# A helical minibinder against acireductone dioxygenase

This site on acireductone dioxygenase, from Aquificota, mixes aliphatic and aromatic side chains with acidic and basic ones, spread over helices, strands and loops. A binder has to cover nonpolar surface while leaving the charges either paired or in water.

Target sequence: MARLVFRKNGKVIENPEEIKSFLSQYGVVYDVWGVDRLPEDVRKNYDIDEENSKAIIQAYEKELKELKEKMGYITEDIVVLSEKTPNLDGLMAKFKREHHHIDDEVRFVVDGSGIFPVKIEDDIVDIHVEAGELIVVPAGARHWFELDENRKIKCIRVFKTPAGWEAIYNENETATMRD

Starting minibinder, 94 residues: NKKEENLRLYAEFMDEMIAALNKFDKLKKEKGAEEARRILEGERKKILEIAKELVKRDPVEARSIFNAFNDPDVAELSPEFVKLRAEFIEKQRQ

A model of the two together, with the target as the first chain:
């Protein structure tokens, strides 16, 4: 189950309804789709594999279609991080850089776990997510990503458009890990 | 075999891109972004060469590198990598 950890005072929220309610105040969506629909060998495959990716996306076709229709999302992909990933430590240092996007950032956790630190007011709230959970970070929110001690995560990501890249360049905005 | 070679190219890309980004961050602070890009011309060319080869040989791993490096720092270092990604995405929709 997800939990919120407030960096300023160490407060922890573990109740799913309280998590959902708190995050919604800042436009962050939290939901649970579960993973029981996936065969274990499909869910736990961390190889980069097109057929595996297609099978997972198809299994969540209904939920993805609803997100696309409700929120305007048009594309999706699968990201897989584990000890099999070349230069995992270097890549994780890159992902720890604070950034924001022109579009919402949508991730559904298929397997493993991770941390999405998000700047909320004058604090950083670590959003711990695990398999079966959906997180949507709204456009413009300052955040980054960290692996936890499990050092693996497998996600469906969902996007509104590739045009978000162009908007980020033209504004010359850089996400940083200065804080 | 071909699978092992593709994985080697993927690993080489990860190393080269991450090293170039780290160098770019440092050089940008000292000399500005334009001079940093000029100094790293060799690294930028190598990164692009490997990415193009992955697009041809292994579109799945090409998708992985484009997904992992979808951010402003990469765009500032290598506009040509971003262009390659855009072309790849367009081709996948067809």
């Amino acid at each position: 189950m997800a939990r919120l950890v407030f960096r300023k005072n160490g407060k922890v929220i573990e109740n799913p309804e309280e998590i959902k309610s708190f995050l919604s105040q800042y436009g962050v969506v939290y939901d649970v789709w579960g993973v029981d629909r996936l065969p274990e060998d499909v869910r736990k495959n961390y190889d980069i594999d097109e057929e595996n990716s297609k099978a997972i996306i198809q299994a969540y076709e209904k939920e993805l279609k609803e997100l696309k229709e409700k929120m305007g999302y048009i594309t999706e992909d699968i990201v897989v991080l584990s000890e099999k990933t070349p230069n995992l430590d270097g890549l994780m240092a890159k992902f720890k850089r604070e950034h924001h996007h022109i579009d919402d950032e949508v991730r559904f956790v298929v397997d493993g776990s991770g941390i999405f630190p998000v700047k909320i007011e004058d604090d950083i709230v670590d959003i711990h997510v695990e398999a079966g959970e959906l997180i949507v970070v709204p456009a413009g929110a300052r955040h980054w990503f960290e692996l936890d001690e499990n050092r693996k995560i497998k996600c469906i990501r969902v996007f509104k458009t590739p045009a978000g890249w162009e908007a980020i360049y033209n504004e010359n905005e850089t996400a940083t890990m200065r804080d | 075999n071909k699978k092992e070679e593709n994985l080697r190219l993927y690993a080489e890309f990860m190393d080269e891109m991450i090293a170039a980004l780290n160098k770019f961050d440092k050089l940008k602070k000292e000399k500005g972004a334009e001079e940093a890009r000029r100094i790293l011309e060799g690294e930028r060319k190598k990164i692009l060469e490997i990415a193009k080869e992955l697009v041809k040989r292994d579109p799945v791993e090409a998708r992985s590198i484009f997904n992992a490096f979808n951010d402003p720092d990469v765009a500032e270092l290598s506009p040509e990598f971003v262009k390659l990604r855009a072309e790849f995405i367009e081709k996948q929709r067809q």

All structures and binding effects here are inferred by computation, not observed in experiments. Each mutant is made from the best design so far, the parent, and compared with it. Edits always name binder residues.

## Helix 1 and the loop after helix 3

In Ile18Ser + Arg93Leu, the isoleucine being replaced lies on helix 1 against target Asn87, Gly90 and Leu91, while the arginine, on helix 5, has no steady partner. Predicted affinity decreases, and the mutant cannot be placed reliably. Lost packing at position 18 is the likelier cause, though the edits are not separated.

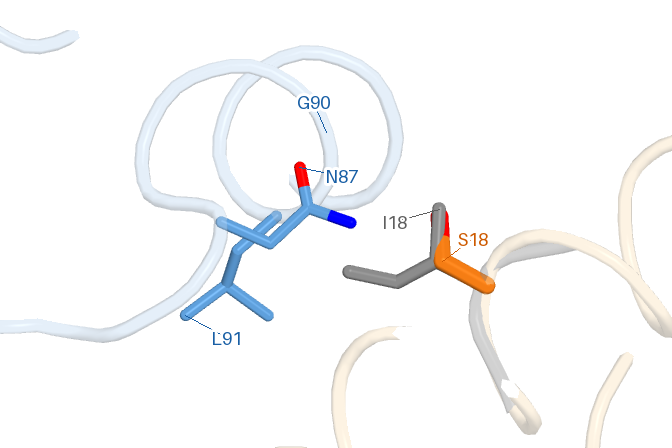
Ile18Ser laid onto the parent's pose near target Asn87, Gly90 and Leu91, with the old side chain gray, the new one orange and target residues blue. Dashes in these pictures mark polar contacts in a single prediction; the text goes by what most predictions agree on, which may be fewer bonds.

Asp25Trp replaces a helix 1 aspartate that forms a salt bridge with target Arg97. The mutant is inferior by the score. Its pose is uncertain, but trading a complementary charge for a bulky indole is a plausible cost.

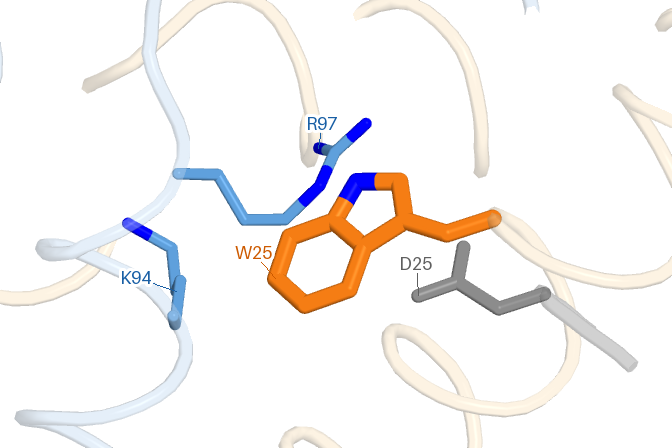
Asp25Trp with target Lys94 and Arg97.

Ala11Val + Arg63Glu changes a helix 1 alanine resting on target Pro86 and a helix 3 arginine grazing target Glu50. The pair is predicted to weaken binding, and no dependable pose emerges. Valine may crowd the proline, the two glutamates may repel each other, or both.

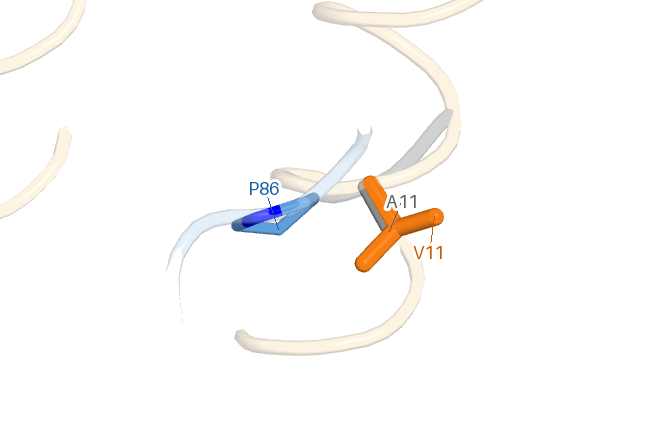
Ala11Val laid onto the parent's pose, beside target Pro86.

Asp71Tyr + Asp73Glu alters a loop aspartate salt-bridged to target Lys94 and a helix 4 aspartate with no persistent contact. Predicted affinity falls. The complex is poorly defined, so the lost ion pair is only a suspect.

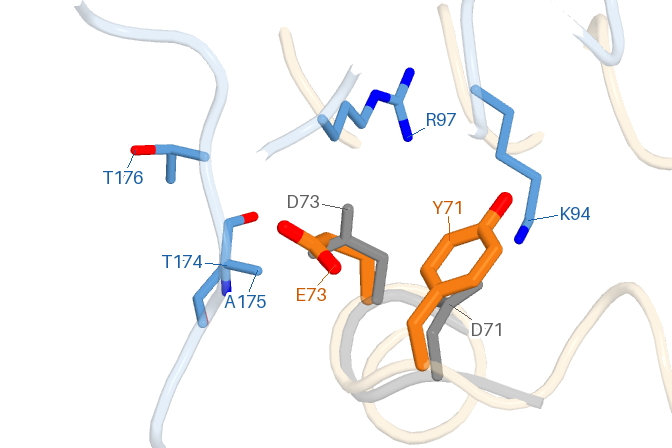
Asp71Tyr + Asp73Glu laid onto the parent's pose, with target Lys94, Arg97, Thr174, Ala175 and Thr176.

Asp71His changes that same partner of target Lys94 on its own. Predicted affinity again decreases, with no trustworthy pose. Neither histidine nor tyrosine normally carries a negative charge, which suggests that the carboxylate matters here. The starting design is still the parent.

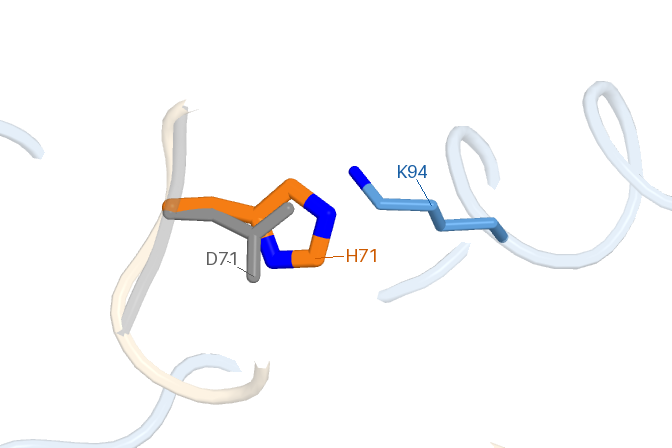
Asp71His laid onto the parent's pose, next to target Lys94.

## Around target Leu91, Trp165 and Ile48

Ala68Leu enlarges a helix 3 residue that only brushes target Lys94 and Phe95. Predicted affinity increases, and this mutant becomes the parent. The leucine packs against target Leu91, probably filling nonpolar space that a methyl group cannot reach.

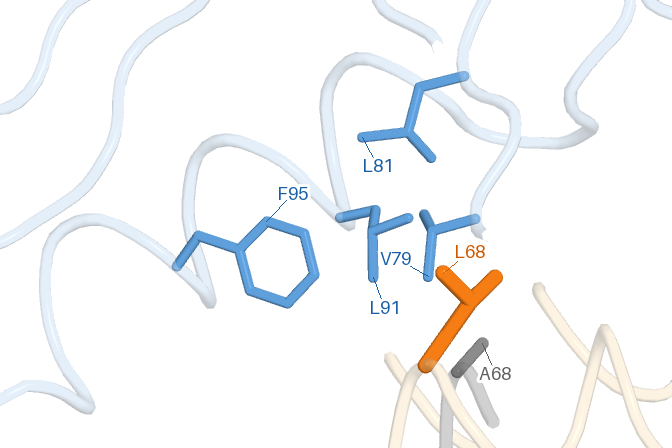
Ala68Leu among target Val79, Leu81, Leu91 and Phe95.

Glu61Ile + Val82Tyr replaces a helix 3 glutamate lying against target Ile48 and a helix 5 valine in marginal contact with target Glu166. The mutant is superior by the score, and both edits are carried forward. Binder Tyr82 now rests on target Trp165, whereas Ile61 only skims target Ile48. Binder Asn67 also trades its hydrogen bond to target Asp77 for one to the backbone of target Ile78. The aromatic contact is an attractive explanation, but neither edit is tested alone.

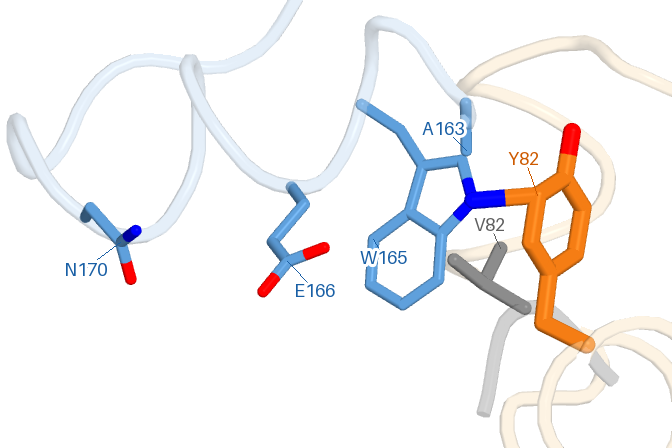
Val82Tyr with target Ala163, Trp165, Glu166 and Asn170.

Tyr10Leu swaps out a helix 1 ring that spans target Ile48 and Pro86. Predicted affinity is essentially unchanged, so the parent stays. Leucine keeps only the proline contact, and binder Asn67 loses its bond to target Ile78. A smaller hydrophobic residue apparently suffices.

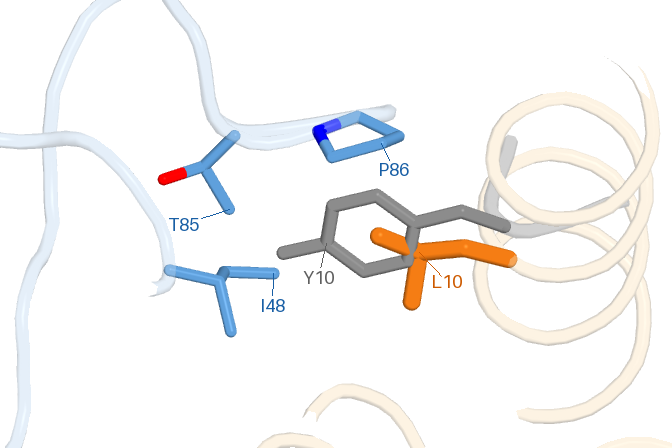
Tyr10Leu with target Ile48, Thr85 and Pro86.

Val60Ala trims a helix 3 valine that sits on target Ile48 in the parent. Predicted affinity rises, and the edit is kept. The alanine lies against target Glu50, and binder Ile61 now packs on target Ile48. Removing the branched side chain may let this part of the helix settle more closely.

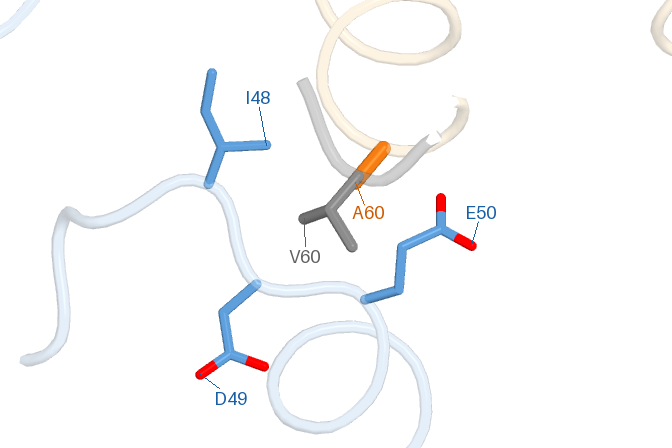
Val60Ala with target Ile48, Asp49 and Glu50.

Ala60Leu puts a longer side chain in place of that alanine against target Glu50. Predicted affinity falls sharply. Leucine still touches the glutamate, but the binder shifts: its Ile61 and Ser64 leave target Ile48, and its Asn67 stops packing on target Asp77. A new hydrogen bond from binder Asn70 to the backbone of target Gly164 evidently does not compensate. With alanine ahead of both valine and leucine, position 60 seems short of room.

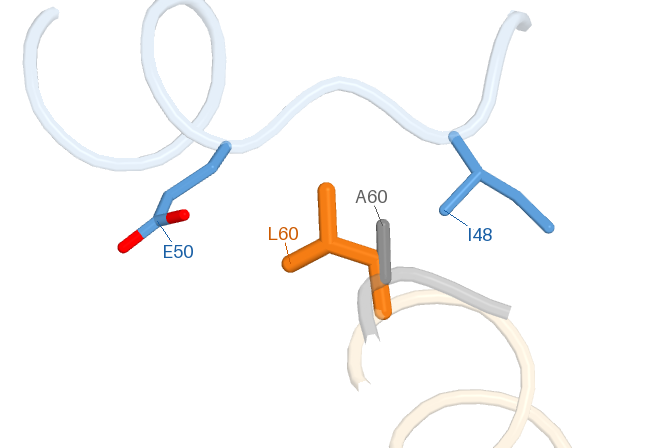
Ala60Leu with target Ile48 and Glu50.

## The middle of helix 1

Met14Ser shortens a side chain that bridges target Pro86 and Leu91. This is predicted to weaken binding. Serine still touches the proline and hydrogen-bonds to its backbone, but no longer reaches the leucine. The polar bond probably cannot repay the nonpolar surface that methionine covers.

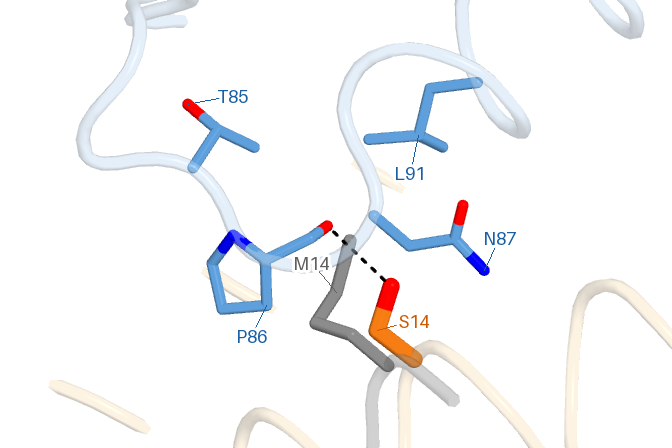
Met14Ser with target Thr85, Pro86, Asn87 and Leu91.

Ile18Tyr puts an aromatic ring where isoleucine meets target Asn87, Gly90 and Leu91. The mutant is far inferior by the score and has no reliable placement. Packing over a glycine brings a side chain close to the target's backbone, so tyrosine may simply be too large.

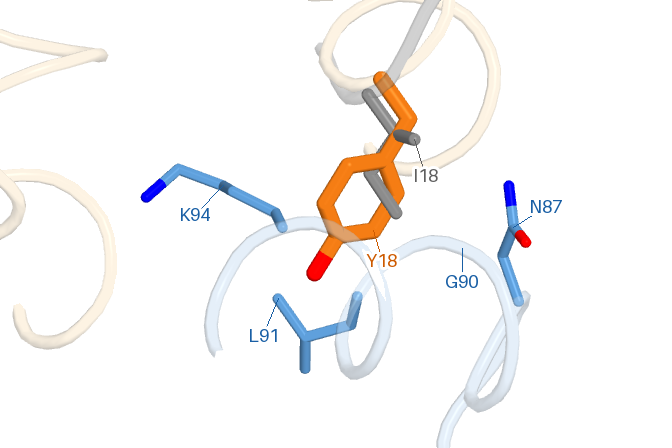
Ile18Tyr laid onto the parent's pose, with target Asn87, Gly90, Leu91 and Lys94.

## Packing and ion pairs across the helices

Ser64His replaces a helix 3 serine in contact with target Ile48. Predicted affinity holds about level, and the edit is not kept. Histidine reaches target Val80 as well, and binder Asp71 no longer sits close to the like charge of target Glu98. These contacts do not explain the lack of gain.

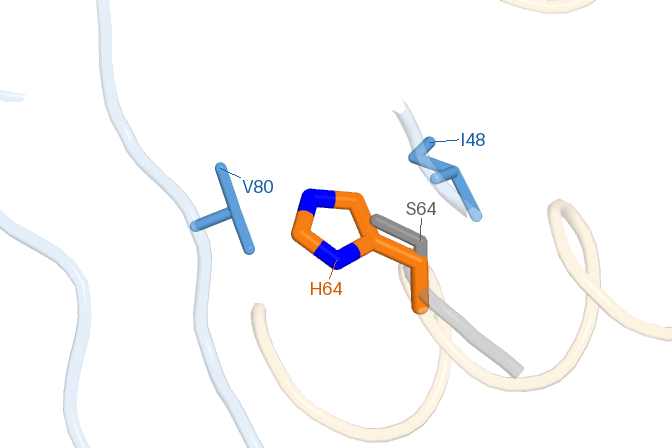
Ser64His with target Ile48 and Val80.

Arg85Tyr changes a helix 5 arginine that just reaches target Glu166. By the score, the mutant is comparable to the parent, which is retained. Tyrosine lies against target Trp165, binder Asn67 regains its hydrogen bond to target Asp77, and binder Asp71 parts from target Glu98. With binder Tyr82 already on the tryptophan, another ring may add little.

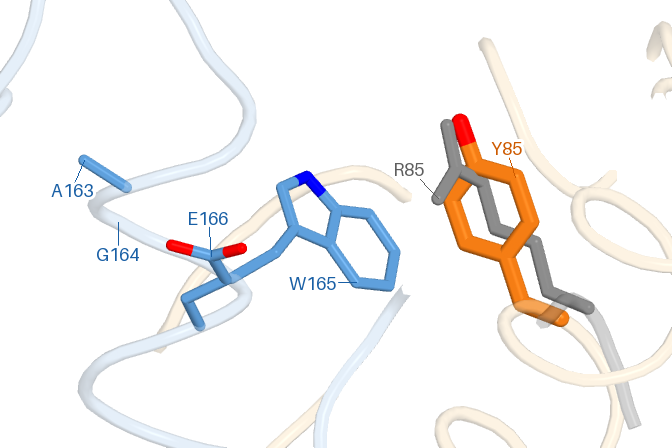
Arg85Tyr with target Ala163, Gly164, Trp165 and Glu166.

Glu76Asn neutralizes a helix 4 residue that forms a salt bridge with target Arg178. Predicted binding hardly moves, and the parent stands. Asparagine makes only glancing contact with target Ala175. The ion pair may be worth little more than the cost of stripping water from its charges.

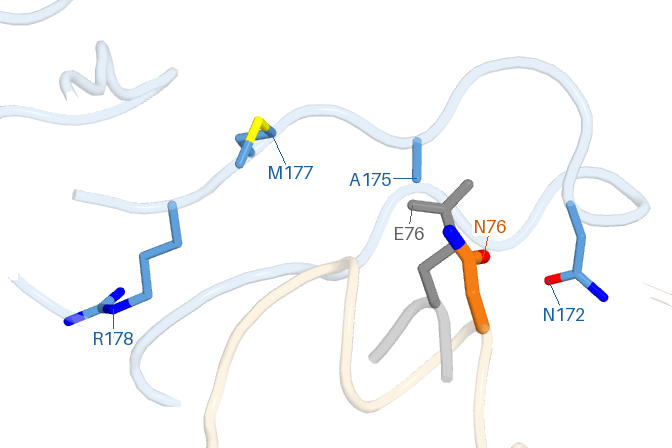
Glu76Asn with target Asn172, Ala175, Met177 and Arg178.

Ile18Val + Pro72Ala shortens the isoleucine on target Asn87, Gly90 and Leu91 and replaces a helix 4 proline with no stable contact in the parent. Predicted affinity is much the same, and neither edit is adopted. Valine keeps target Asn87 and Gly90, although both it and binder Met14 lose target Leu91. A compact, branched hydrophobic residue seems adequate at position 18.

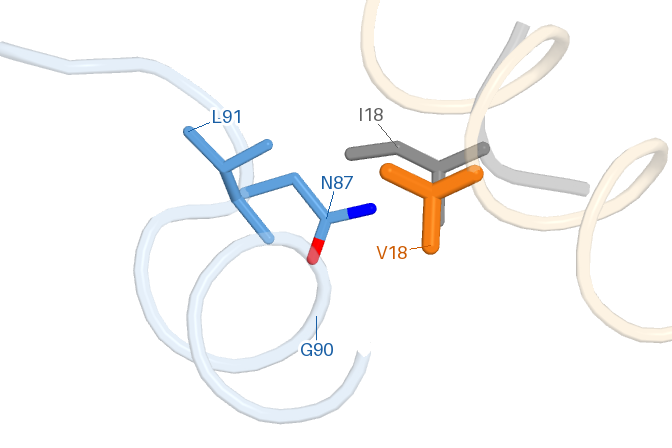
Ile18Val with target Asn87, Gly90 and Leu91.

Arg63Met replaces a helix 3 arginine that, in this parent, both leans on target Glu50 and pairs with its charge. No appreciable change in binding is predicted, so the parent is kept. Methionine finds no steady partner and the pose shifts, taking binder Ala60 off target Glu50 and binder Asp71 away from target Glu98. Lost attraction and relieved repulsion may roughly cancel.

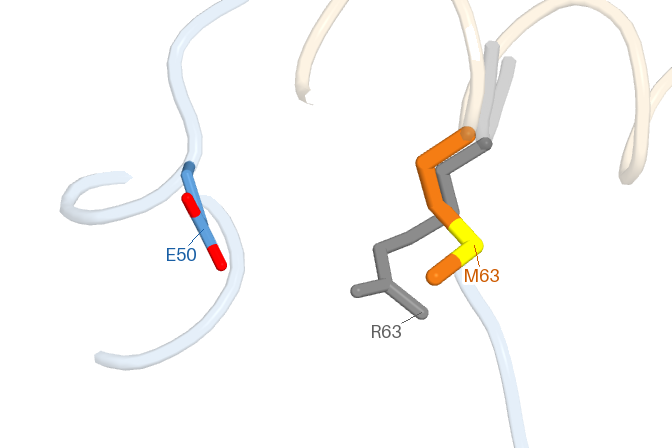
Arg63Met with target Glu50.

## The interface as a whole

The best design carries Val60Ala + Glu61Ile + Ala68Leu + Val82Tyr. It is far superior to the starting design by the score, and its interface is modelled with confidence.

Its sequence: NKKEENLRLYAEFMDEMIAALNKFDKLKKEKGAEEARRILEGERKKILEIAKELVKRDPAIARSIFNLFNDPDVAELSPEFYKLRAEFIEKQRQ

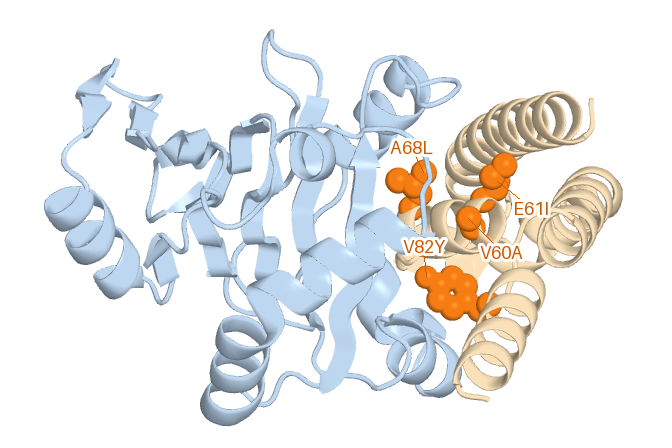
The whole final complex, with the target pale blue, the binder pale orange and the side chains that differ from the start as orange spheres.

The predictions favor well-fitted nonpolar cover of the target from Pro86 to Leu91. On the binder, that means a long hydrophobic side chain at 14, isoleucine or valine at 18, leucine at 68, and tyrosine or leucine at 10. Near target Ile48 and Glu50 they favor alanine at binder position 60. Binder Ile61 and Tyr82 are favored as a pair, the first lying on target Ile48 and the second on target Trp165 and Tyr169.

Among the binder's polar residues, Asp71 opposite target Lys94 looks worth keeping. So does Asp25 in preference to tryptophan, although its salt bridge is absent from the final model. Binder Asn67 hydrogen-bonds to the target's strands but is never varied. The ion pairs at binder positions 63 and 76 can each be given up at little predicted cost, and extra contacts from 64 or 85 bring no clear gain. The predictions argue against bulk at 60 or 18, serine at 14 and probably 18, and loss of the negative charge at 71.